The target is the protein lgg-2 from Caenorhabditis elegans.

Target sequence: MSGNRGGSYISGIVPSFKERRPFHERQKDVEEIRSQQPNKVPVIIERFDGERSLPLMDRCKFLVPEHITVAELMSIVRRRLQLHPQQAFFLLVNERSMVSNSMSMSNLYSQERDPDGFVYMVYTSQPAFG

Starting binder sequence: SSEKFREALKKLLDAVGRLYPSVTPQHLENFKKYSEEMLEVYKKLKDPEQREEAVDNFREVFKDWHNEYSGGKPMSEEVKELFEKLLEELRKN

Backbone model:
């Protein structure tokens, strides 16, 4: 099937997790995760499609303690990417919104979780995406 | 070494292209680019646990990529073997 859409990775290398894994399989992933670690929030963190200065991360699926803040998660991801202190780094939730850095992951989950049960985030060096 | 990884990658992609007619040149190129970028990420990882997490992630992405062109059919034994050789070369970096 030539001319296949190719999902949202038109400017990326590989399809996003949401594009390459069917909804029911994503739900199954969340169910398995939550049965084993109910106090963790399942999060997908991927590089923004248009990003050119930040590296790929070594994985996209994360289990995040529900009590930590978005700011703490940002710090964890910065360290995992081995970013210089001066490098711009932003997390966007559901591709459109920055959330309060002080928000807990449990509150974020209740407000922003996808129907499949994951919270979806992208990281970028660009400061002003709405 | 990096050259051995790239040789293993070429063998894998050649086999996928031969065995799965629905795979497109773009699908092959996309996975090639992903694999080469992940090699560079992997080479920078020092922590053994993080290195194994990267291998696990690479395996998962490969399985998902395979499913895109295979229509859910079981992976051929040849492709499985070539991917395991690719992982073996990755770990040597």
């Amino acid at each position: 099937m030539s001319g296949n859409r190719g999902g949202s990775y038109i400017s990326g290398i590989v399809p996003s997790f949401k594009e390459r894994r069917p909804f029911h399989e994503r739900q199954k992933d969340v169910e398995e995760i939550r049965s084993q670690q109910p106090n963790k929030v399942p999060v997908i963190i991927e590089r923004f499609d248009g990003e050119r200065s930040l590296p790929l991360m070594d994985r996209c699926k994360f289990l995040v303690p529900e009590h930590i803040t978005v700011a703490e998660l940002m710090s964890i991801v910065r360290r995992r990417l081995q970013l210089h202190p001066q490098q711009a780094f932003f997390l966007l939730v559901n591709e459109r919104s920055m959330v309060s850095n002080s928000m807990s992951m449990s509150n974020l989950y209740s407000q922003e979780r996808d129907p499949d049960g994951f919270v979806y985030m992208v990281y970028t060096s660009q400061p002003a995406f709405g | 070494s990096s050259e051995k990884f790239r040789e293993a990658l070429k063998k894998l992609l050649d086999a996928v292209g031969r065995l799965y007619p629905s795979v497109t040149p773009q699908h092959l190129e996309n996975f090639k680019k992903y694999s080469e970028e992940m090699l560079e990420v992997y080479k920078k990882l020092k922590d053994p646990e993080q290195r194994e997490e990267a291998v696990d992630n690479f395996r998962e992405v490969f399985k998902d990529w395979h499913n895109e062109y295979s229509g859910g059919k079981p992976m051929s034994e040849e492709v499985k073997e070539l991917f395991e050789k690719l992982l073996e070369e990755l770990r040597k970096n």

Every structure and every effect on binding described here is computed, not measured.

How does changing the binder's lysine 33 to phenylalanine and tyrosine 34 to tryptophan affect complex formation?

Prediction: It is strongly disfavoured. In the parent sequence, Tyr34 on helix 2 rests against target Ile13, Val14 and Leu56, while Lys33 only grazes Ile13. The variant cannot be placed reliably. Tryptophan may be too bulky for this hydrophobic patch, but either edit could be responsible. Both are dropped.

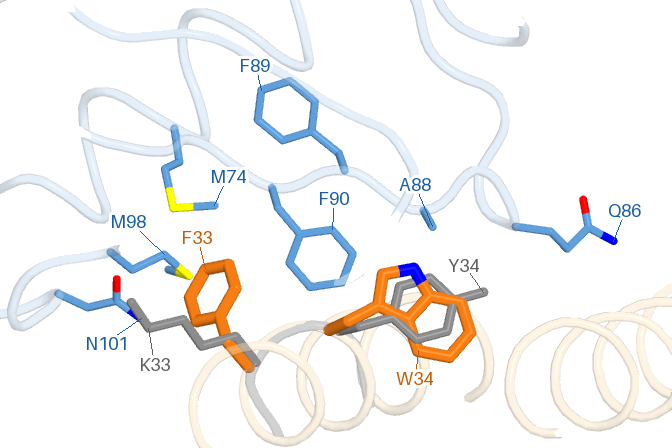
Tyrosine 34 to tryptophan and lysine 33 to phenylalanine, with the old binder overlaid on the new pose: old side chains gray, new ones orange, and target residues, including Phe89 and Phe90, blue. Here and below, any dashes link polar atoms that lie close in one sampled model; the text goes by what most predictions agree on, which may be fewer bonds.

What does lysine 63 to glutamate mean for binding?

Prediction: Improvement. Neither residue at this helix 3 position makes steady contact with the target, though binder Glu37 gains a hydrogen bond to the backbone of target Leu56. Any benefit of the charge reversal is presumably indirect. Glu63 joins the parent sequence.

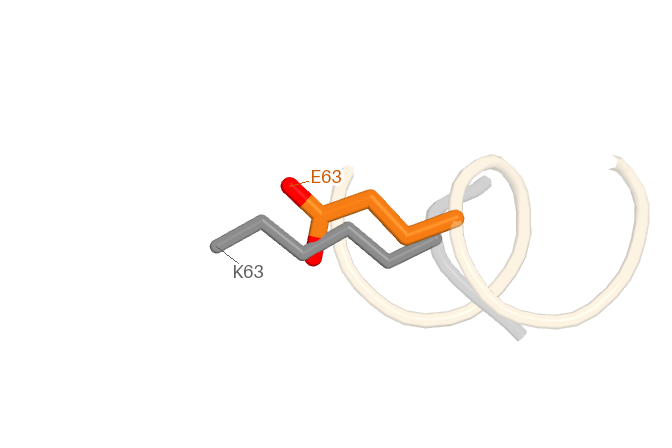
Lysine 63 to glutamate, with no target residue close enough to draw.

If built, would a glycine 71 to lysine variant bind better than the parent sequence?

Prediction: Probably not; they would be about even. This loop position has no lasting target contact either way. Elsewhere, binder Val61 meets target Val14, and binder Glu37 loses its new hydrogen bond. Gly71 stays.

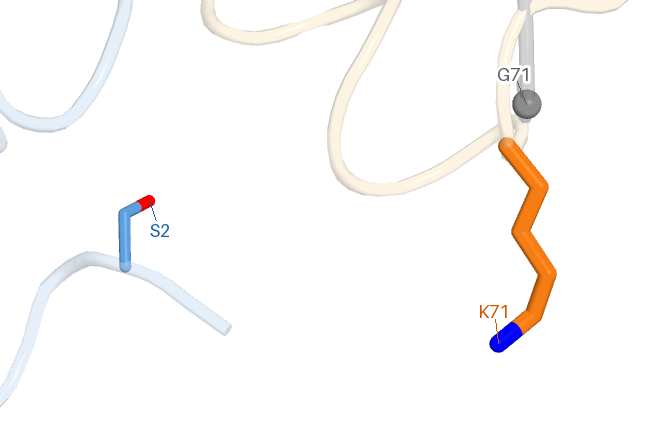
Glycine 71 to lysine, with target Ser2.

Does binding go down after changing glutamate 37 to isoleucine and asparagine 57 to glutamine?

Prediction: Yes, steeply. Binder Glu37 forms a salt bridge with target Arg47 and hydrogen-bonds to the Leu56 backbone, neither of which an isoleucine side chain can do. Binder Asn57, on helix 3, bonds to the backbone of target Asp58, a fit that longer glutamine might spoil. No dependable pose emerges, and the effects cannot be separated. Neither edit is kept.

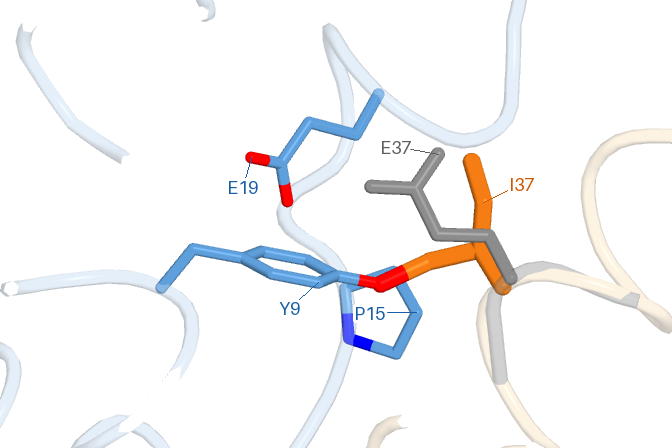
Glutamate 37 to isoleucine, the old binder overlaid on the new pose, with target Tyr9, Pro15 and Glu19.

What do histidine 27 to valine and aspartate 64 to tryptophan do to complex formation?

Prediction: They disfavour it. Binder Asp64, on helix 3, pairs with target Arg20 and Arg21. Tryptophan instead lies against Ile10, Pro15, Glu19 and Arg20 and bonds to the Glu19 backbone. On helix 2, binder position 27 trades a faint contact with target Tyr9 for packing against Ile10. The lost salt bridges may outweigh these gains. Both edits are discarded.

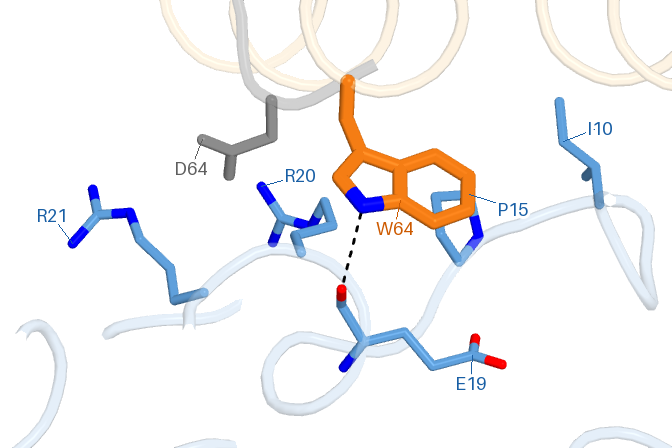
Aspartate 64 to tryptophan, with target Ile10, Pro15, Glu19, Arg20 and Arg21.

Which word describes the binding consequence of glutamate 37 to glycine?

Prediction: Decline, and a large one. Glycine gives up the salt bridge to target Arg47 and the hydrogen bond to Leu56, and binder Tyr34 and Met38 lose their hold on that leucine too. This lone edit suggests that Glu37 anchors the neighbouring hydrophobic contacts. Glu37 stays.

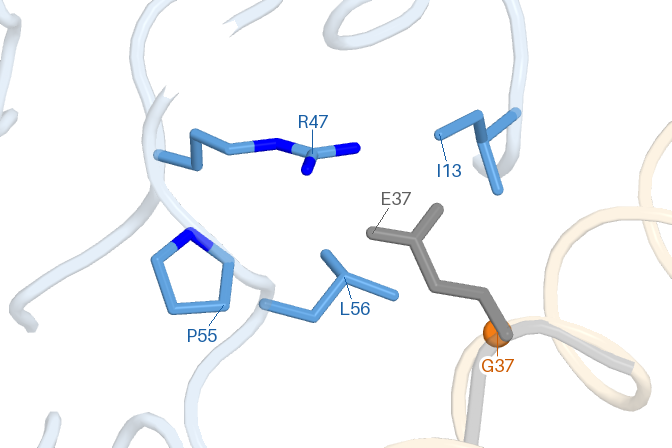
Glutamate 37 to glycine, with target Ile13, Arg47, Pro55 and Leu56.

Would an aspartate 64 to tyrosine variant beat the parent sequence at binding?

Prediction: Probably not; it would fall short. The ring sits against target Pro15, Glu19 and Arg20, but the salt bridges to Arg20 and Arg21 vanish and the binder shifts. As with tryptophan, aromatic packing seems a poor substitute for negative charge beside these arginines. Asp64 is retained.

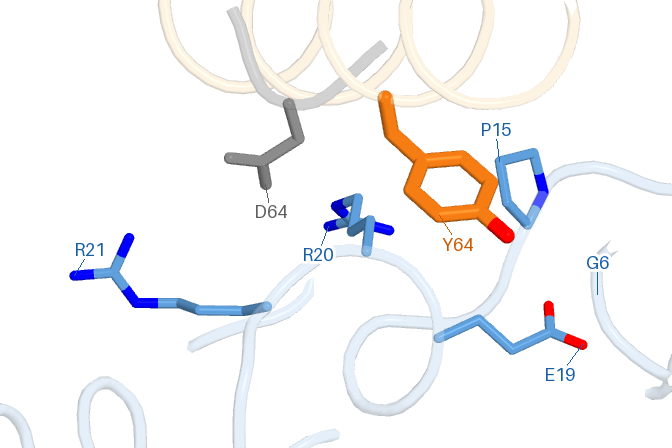
Aspartate 64 to tyrosine, with target Pro15, Glu19, Arg20 and Arg21.

Is binding weaker after asparagine 30 to threonine and glutamate 37 to lysine?

Prediction: Yes, it is weaker. On helix 2, Asn30 contacts only target Ile13, whereas threonine also reaches Val14 and bonds to the backbones of Tyr9 and Gly12. However, binder Lys37 puts a positive charge beside target Arg47, and binder Tyr34 and Met38 leave target Leu56. Losing Glu37 is the likelier cause, given the glycine result. Neither edit is carried forward.

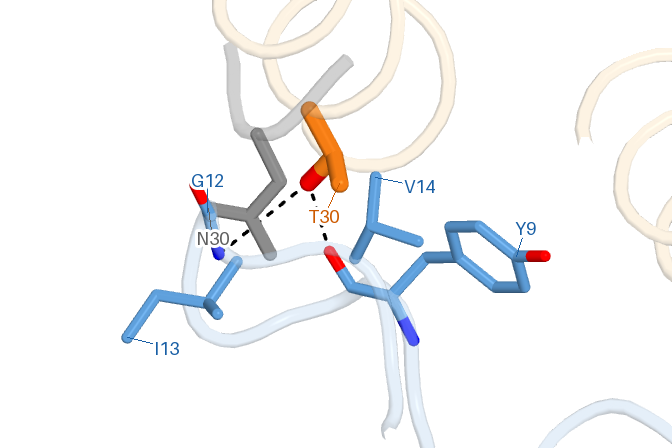
Asparagine 30 to threonine, with target Tyr9, Gly12, Ile13 and Val14.

How does complex formation respond to glutamate 52 to lysine and histidine 66 to leucine?

Prediction: It is favoured. Both positions lie on helix 3, and neither engages the target steadily before or after. The contacts do not explain the gain, and neither edit can be credited alone. Both enter the parent sequence.

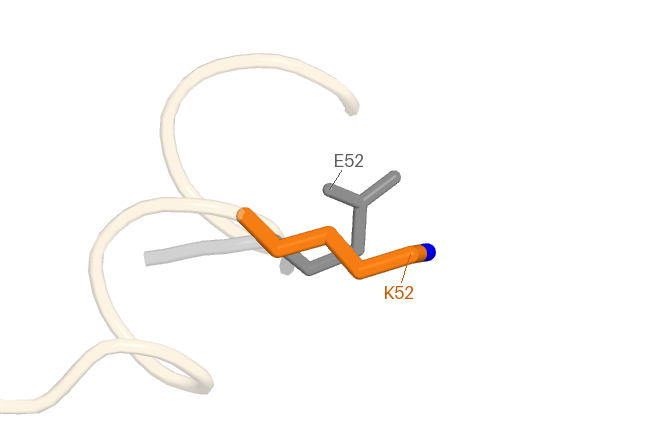
Glutamate 52 to lysine, with no target residue near enough to show.

What follows for binding from asparagine 30 to glutamine and lysine 44 to glutamate?

Prediction: Decline, though slight. Binder Asn30 now only brushes target Ile13 and Val14, while glutamine settles against Val14 and Pro15. Position 44, also on helix 2, skims target Gln82 with either charge. These contacts offer no clear reason for the dip. Both edits are dropped.

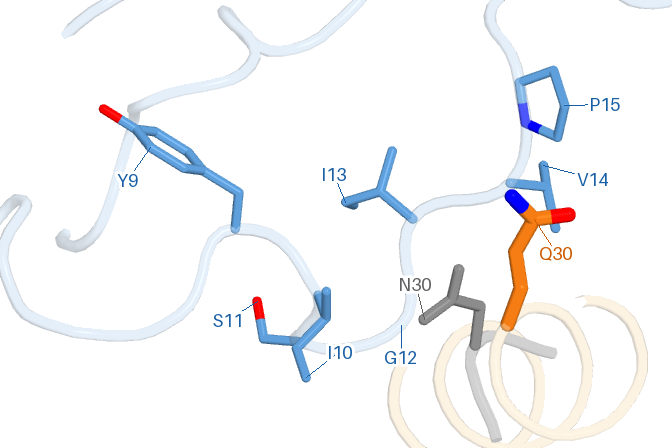
Asparagine 30 to glutamine, with the target stretch from Tyr9 to Pro15.

Would a binder with tyrosine 34 to methionine and leucine 45 to histidine outdo the parent sequence?

Prediction: Probably not; it would fall far short. Binder Tyr34 lies against target Val14 and Leu56, while Leu45, in a binder loop, scarcely reaches target Asp58 and Gln82. The variant has no trustworthy pose. Both tyrosine replacements end this way, suggesting that its ring fits the patch particularly well, although neither is tested alone. The parent sequence stands.

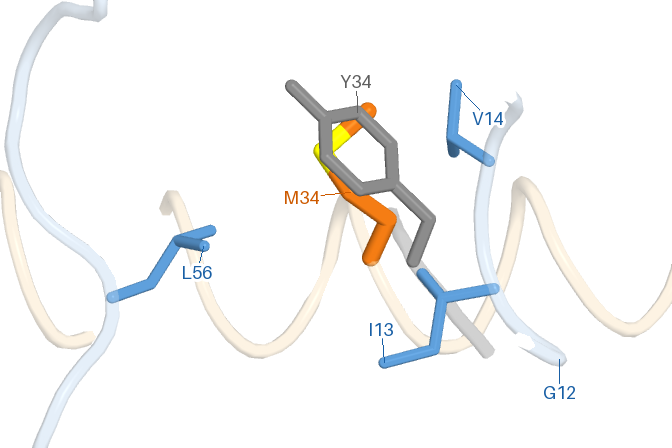
Tyrosine 34 to methionine, with target Gly12, Ile13, Val14 and Leu56.

Does lysine 73 to glutamate lower binding?

Prediction: No, it stays about level. This loop residue has no steady target partner with either charge. Binder Gln50 gains a hydrogen bond to target Asp58, without evident benefit. Lys73 stays.

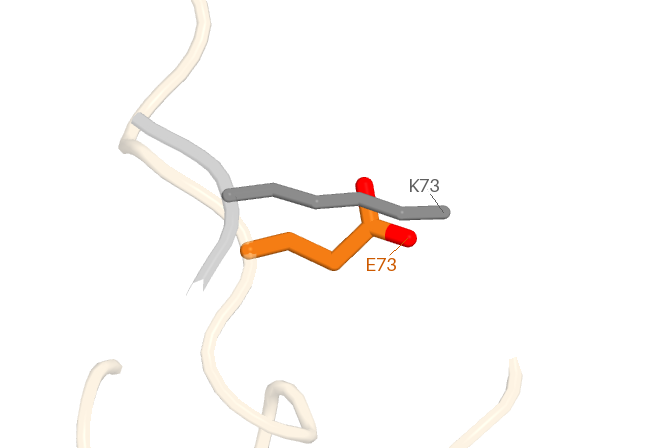
Lysine 73 to glutamate, with no target residue within drawing range.

What happens to complex formation with asparagine 30 to methionine and glutamate 60 to tryptophan?

Prediction: It is heavily disfavoured. Binder Asn30 touches the target only lightly, but Glu60 on helix 3 forms a salt bridge with target Lys61. Replacing that acid with a bulky neutral ring may be the greater problem, though the variant's placement is too uncertain to tell. Neither edit is kept.

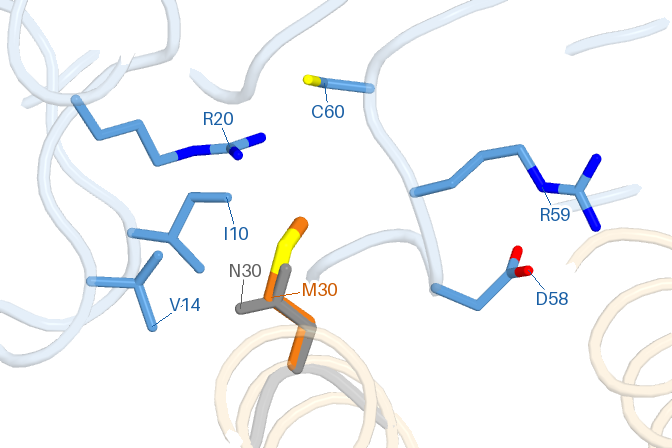
Asparagine 30 to methionine, the old binder overlaid on the new pose, with target Ile10, Val14, Arg20, Asp58, Arg59 and Cys60.

What verdict sums up binding after lysine 33 to arginine and glutamine 50 to glutamate?

Prediction: Decline. Binder Lys33 has no steady contact, whereas arginine approaches the like-charged target Arg52. On helix 3, Gln50 rests against target Arg80, but glutamate only grazes it and Asp58. Binder Glu53 also loses its salt bridge to that arginine. Repulsion and loosened contacts may both contribute, and both edits are discarded.

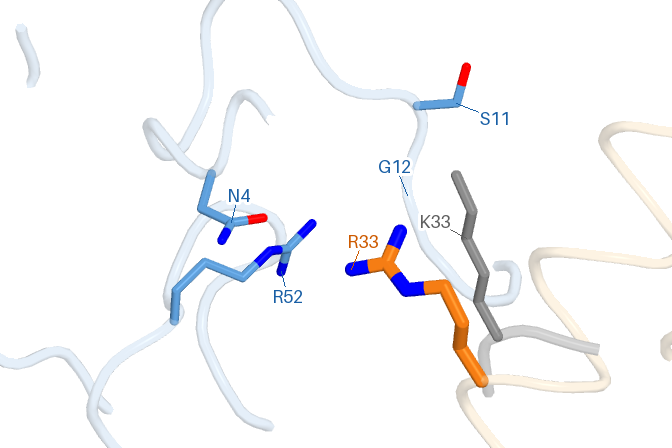
Lysine 33 to arginine, with target Asn4, Ser11, Gly12 and Arg52.

If made, would a variant with proline 25 to lysine and glutamate 68 to leucine bind better than the parent sequence?

Prediction: Most likely, yes. On helix 3, Glu68 hardly reaches target Glu19 and Arg20, whereas leucine nestles against Pro15 and Arg20. A nonpolar side chain plausibly suits the proline ring and the arginine's hydrocarbon stem, and it removes an acid near Glu19. Position 25, on helix 2, has no steady contact either way. Both edits join the parent sequence.

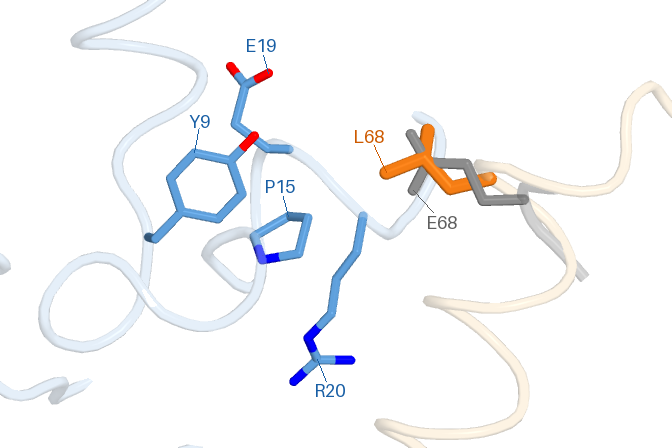
Glutamate 68 to leucine, with target Tyr9, Pro15, Glu19 and Arg20.

Does binding fall with lysine 25 to proline and glutamate 81 to lysine?

Prediction: No, it holds roughly steady. Neither position 25 nor position 81, on helix 4, engages the target, though binder Glu53 loses its salt bridge to target Arg80. Restoring proline at no apparent cost points to Leu68 as the source of the previous gain, unless Lys81 compensates. The parent sequence is unchanged.

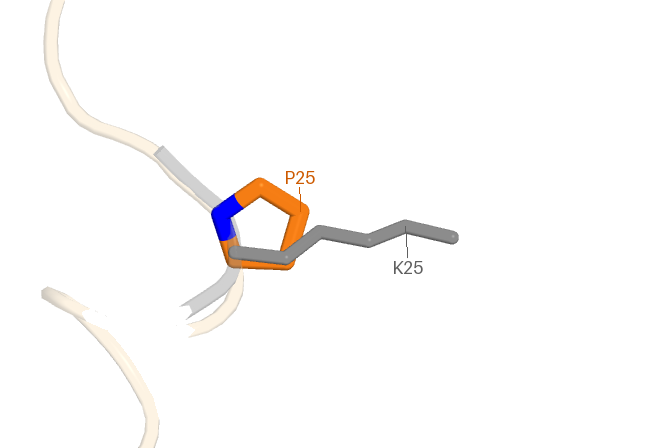
Lysine 25 to proline, with no target residue close enough to appear.

How does leucine 68 to isoleucine affect complex formation?

Prediction: It is essentially unaffected. Both side chains lie against target Pro15 and Arg20, so nonpolar character seems to matter more than branching. Binder Glu60 loses both its salt bridge to target Lys61 and its proximity to the like-charged Asp29. Leu68 stays.

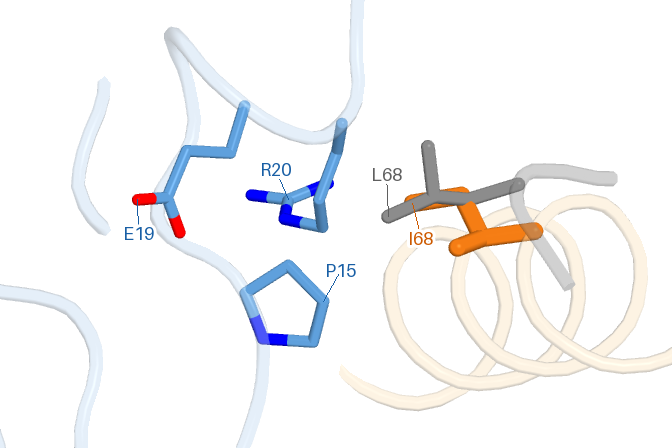
Leucine 68 to isoleucine, with target Pro15, Glu19 and Arg20.

What is the binding consequence of glutamate 60 to tyrosine?

Prediction: Decline. Binder Glu60 pairs with target Arg20 and Lys61, while tyrosine finds no steady contact. Those salt bridges appear to be worth more than any relief from repulsion by target Asp29. Glu60 is retained.

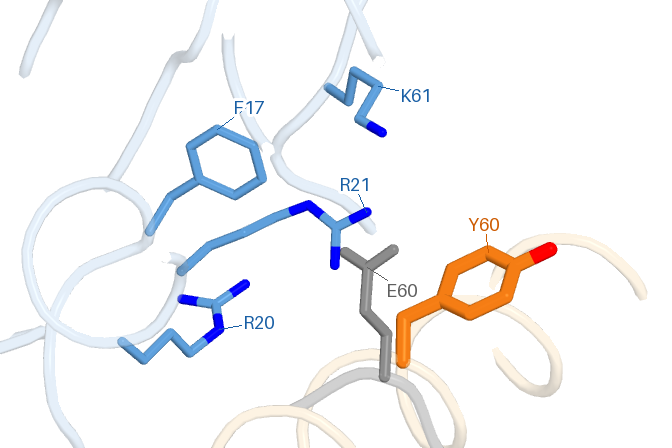
Glutamate 60 to tyrosine, with target Phe17, Arg20, Arg21 and Lys61.

The best design, predicted to bind far better than the start, carries proline 25 to lysine, glutamate 52 to lysine, lysine 63 to glutamate, histidine 66 to leucine and glutamate 68 to leucine.

Final sequence: SSEKFREALKKLLDAVGRLYPSVTKQHLENFKKYSEEMLEVYKKLKDPEQRKEAVDNFREVFEDWLNLYSGGKPMSEEVKELFEKLLEELRKN

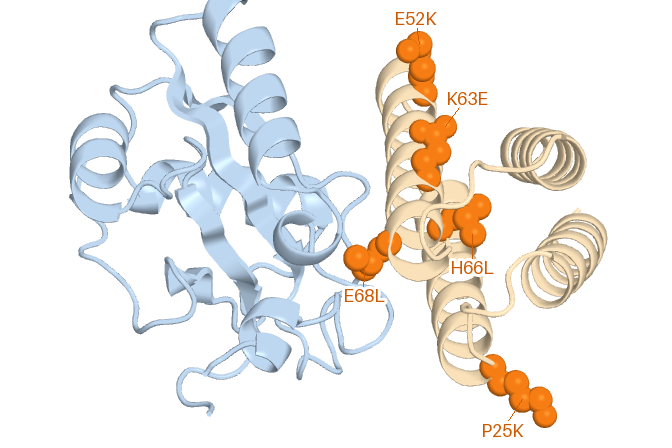
The final complex, with the target pale blue, the binder pale orange and side chains that differ from the start as orange spheres.

The predictions favour a binder that meets this target's basic residues with acids: Glu37 against target Arg47, Glu60 against target Arg20 and Lys61, and Asp64 against target Arg20 and Arg21. Replacing any of these alone weakens predicted binding. Binder Glu53 also pairs with target Arg59 and Arg80, and binder Asn57 rests on target Asp58 and Arg59, though no variant isolates either.

They also favour close hydrophobic packing. On helix 2, Tyr34 covers target Ile13, Val14 and Leu56, with binder Met38 and Val41 alongside. On helix 3, position 68 does well with leucine or isoleucine against target Pro15 and Arg20.

The predictions argue against removing or reversing the charge at binder position 37, against aromatic rings at 60 or 64 and, less certainly, against replacing Tyr34. Extra contacts with the target's N-terminal stretch do not appear to make up for losing one of the key acids.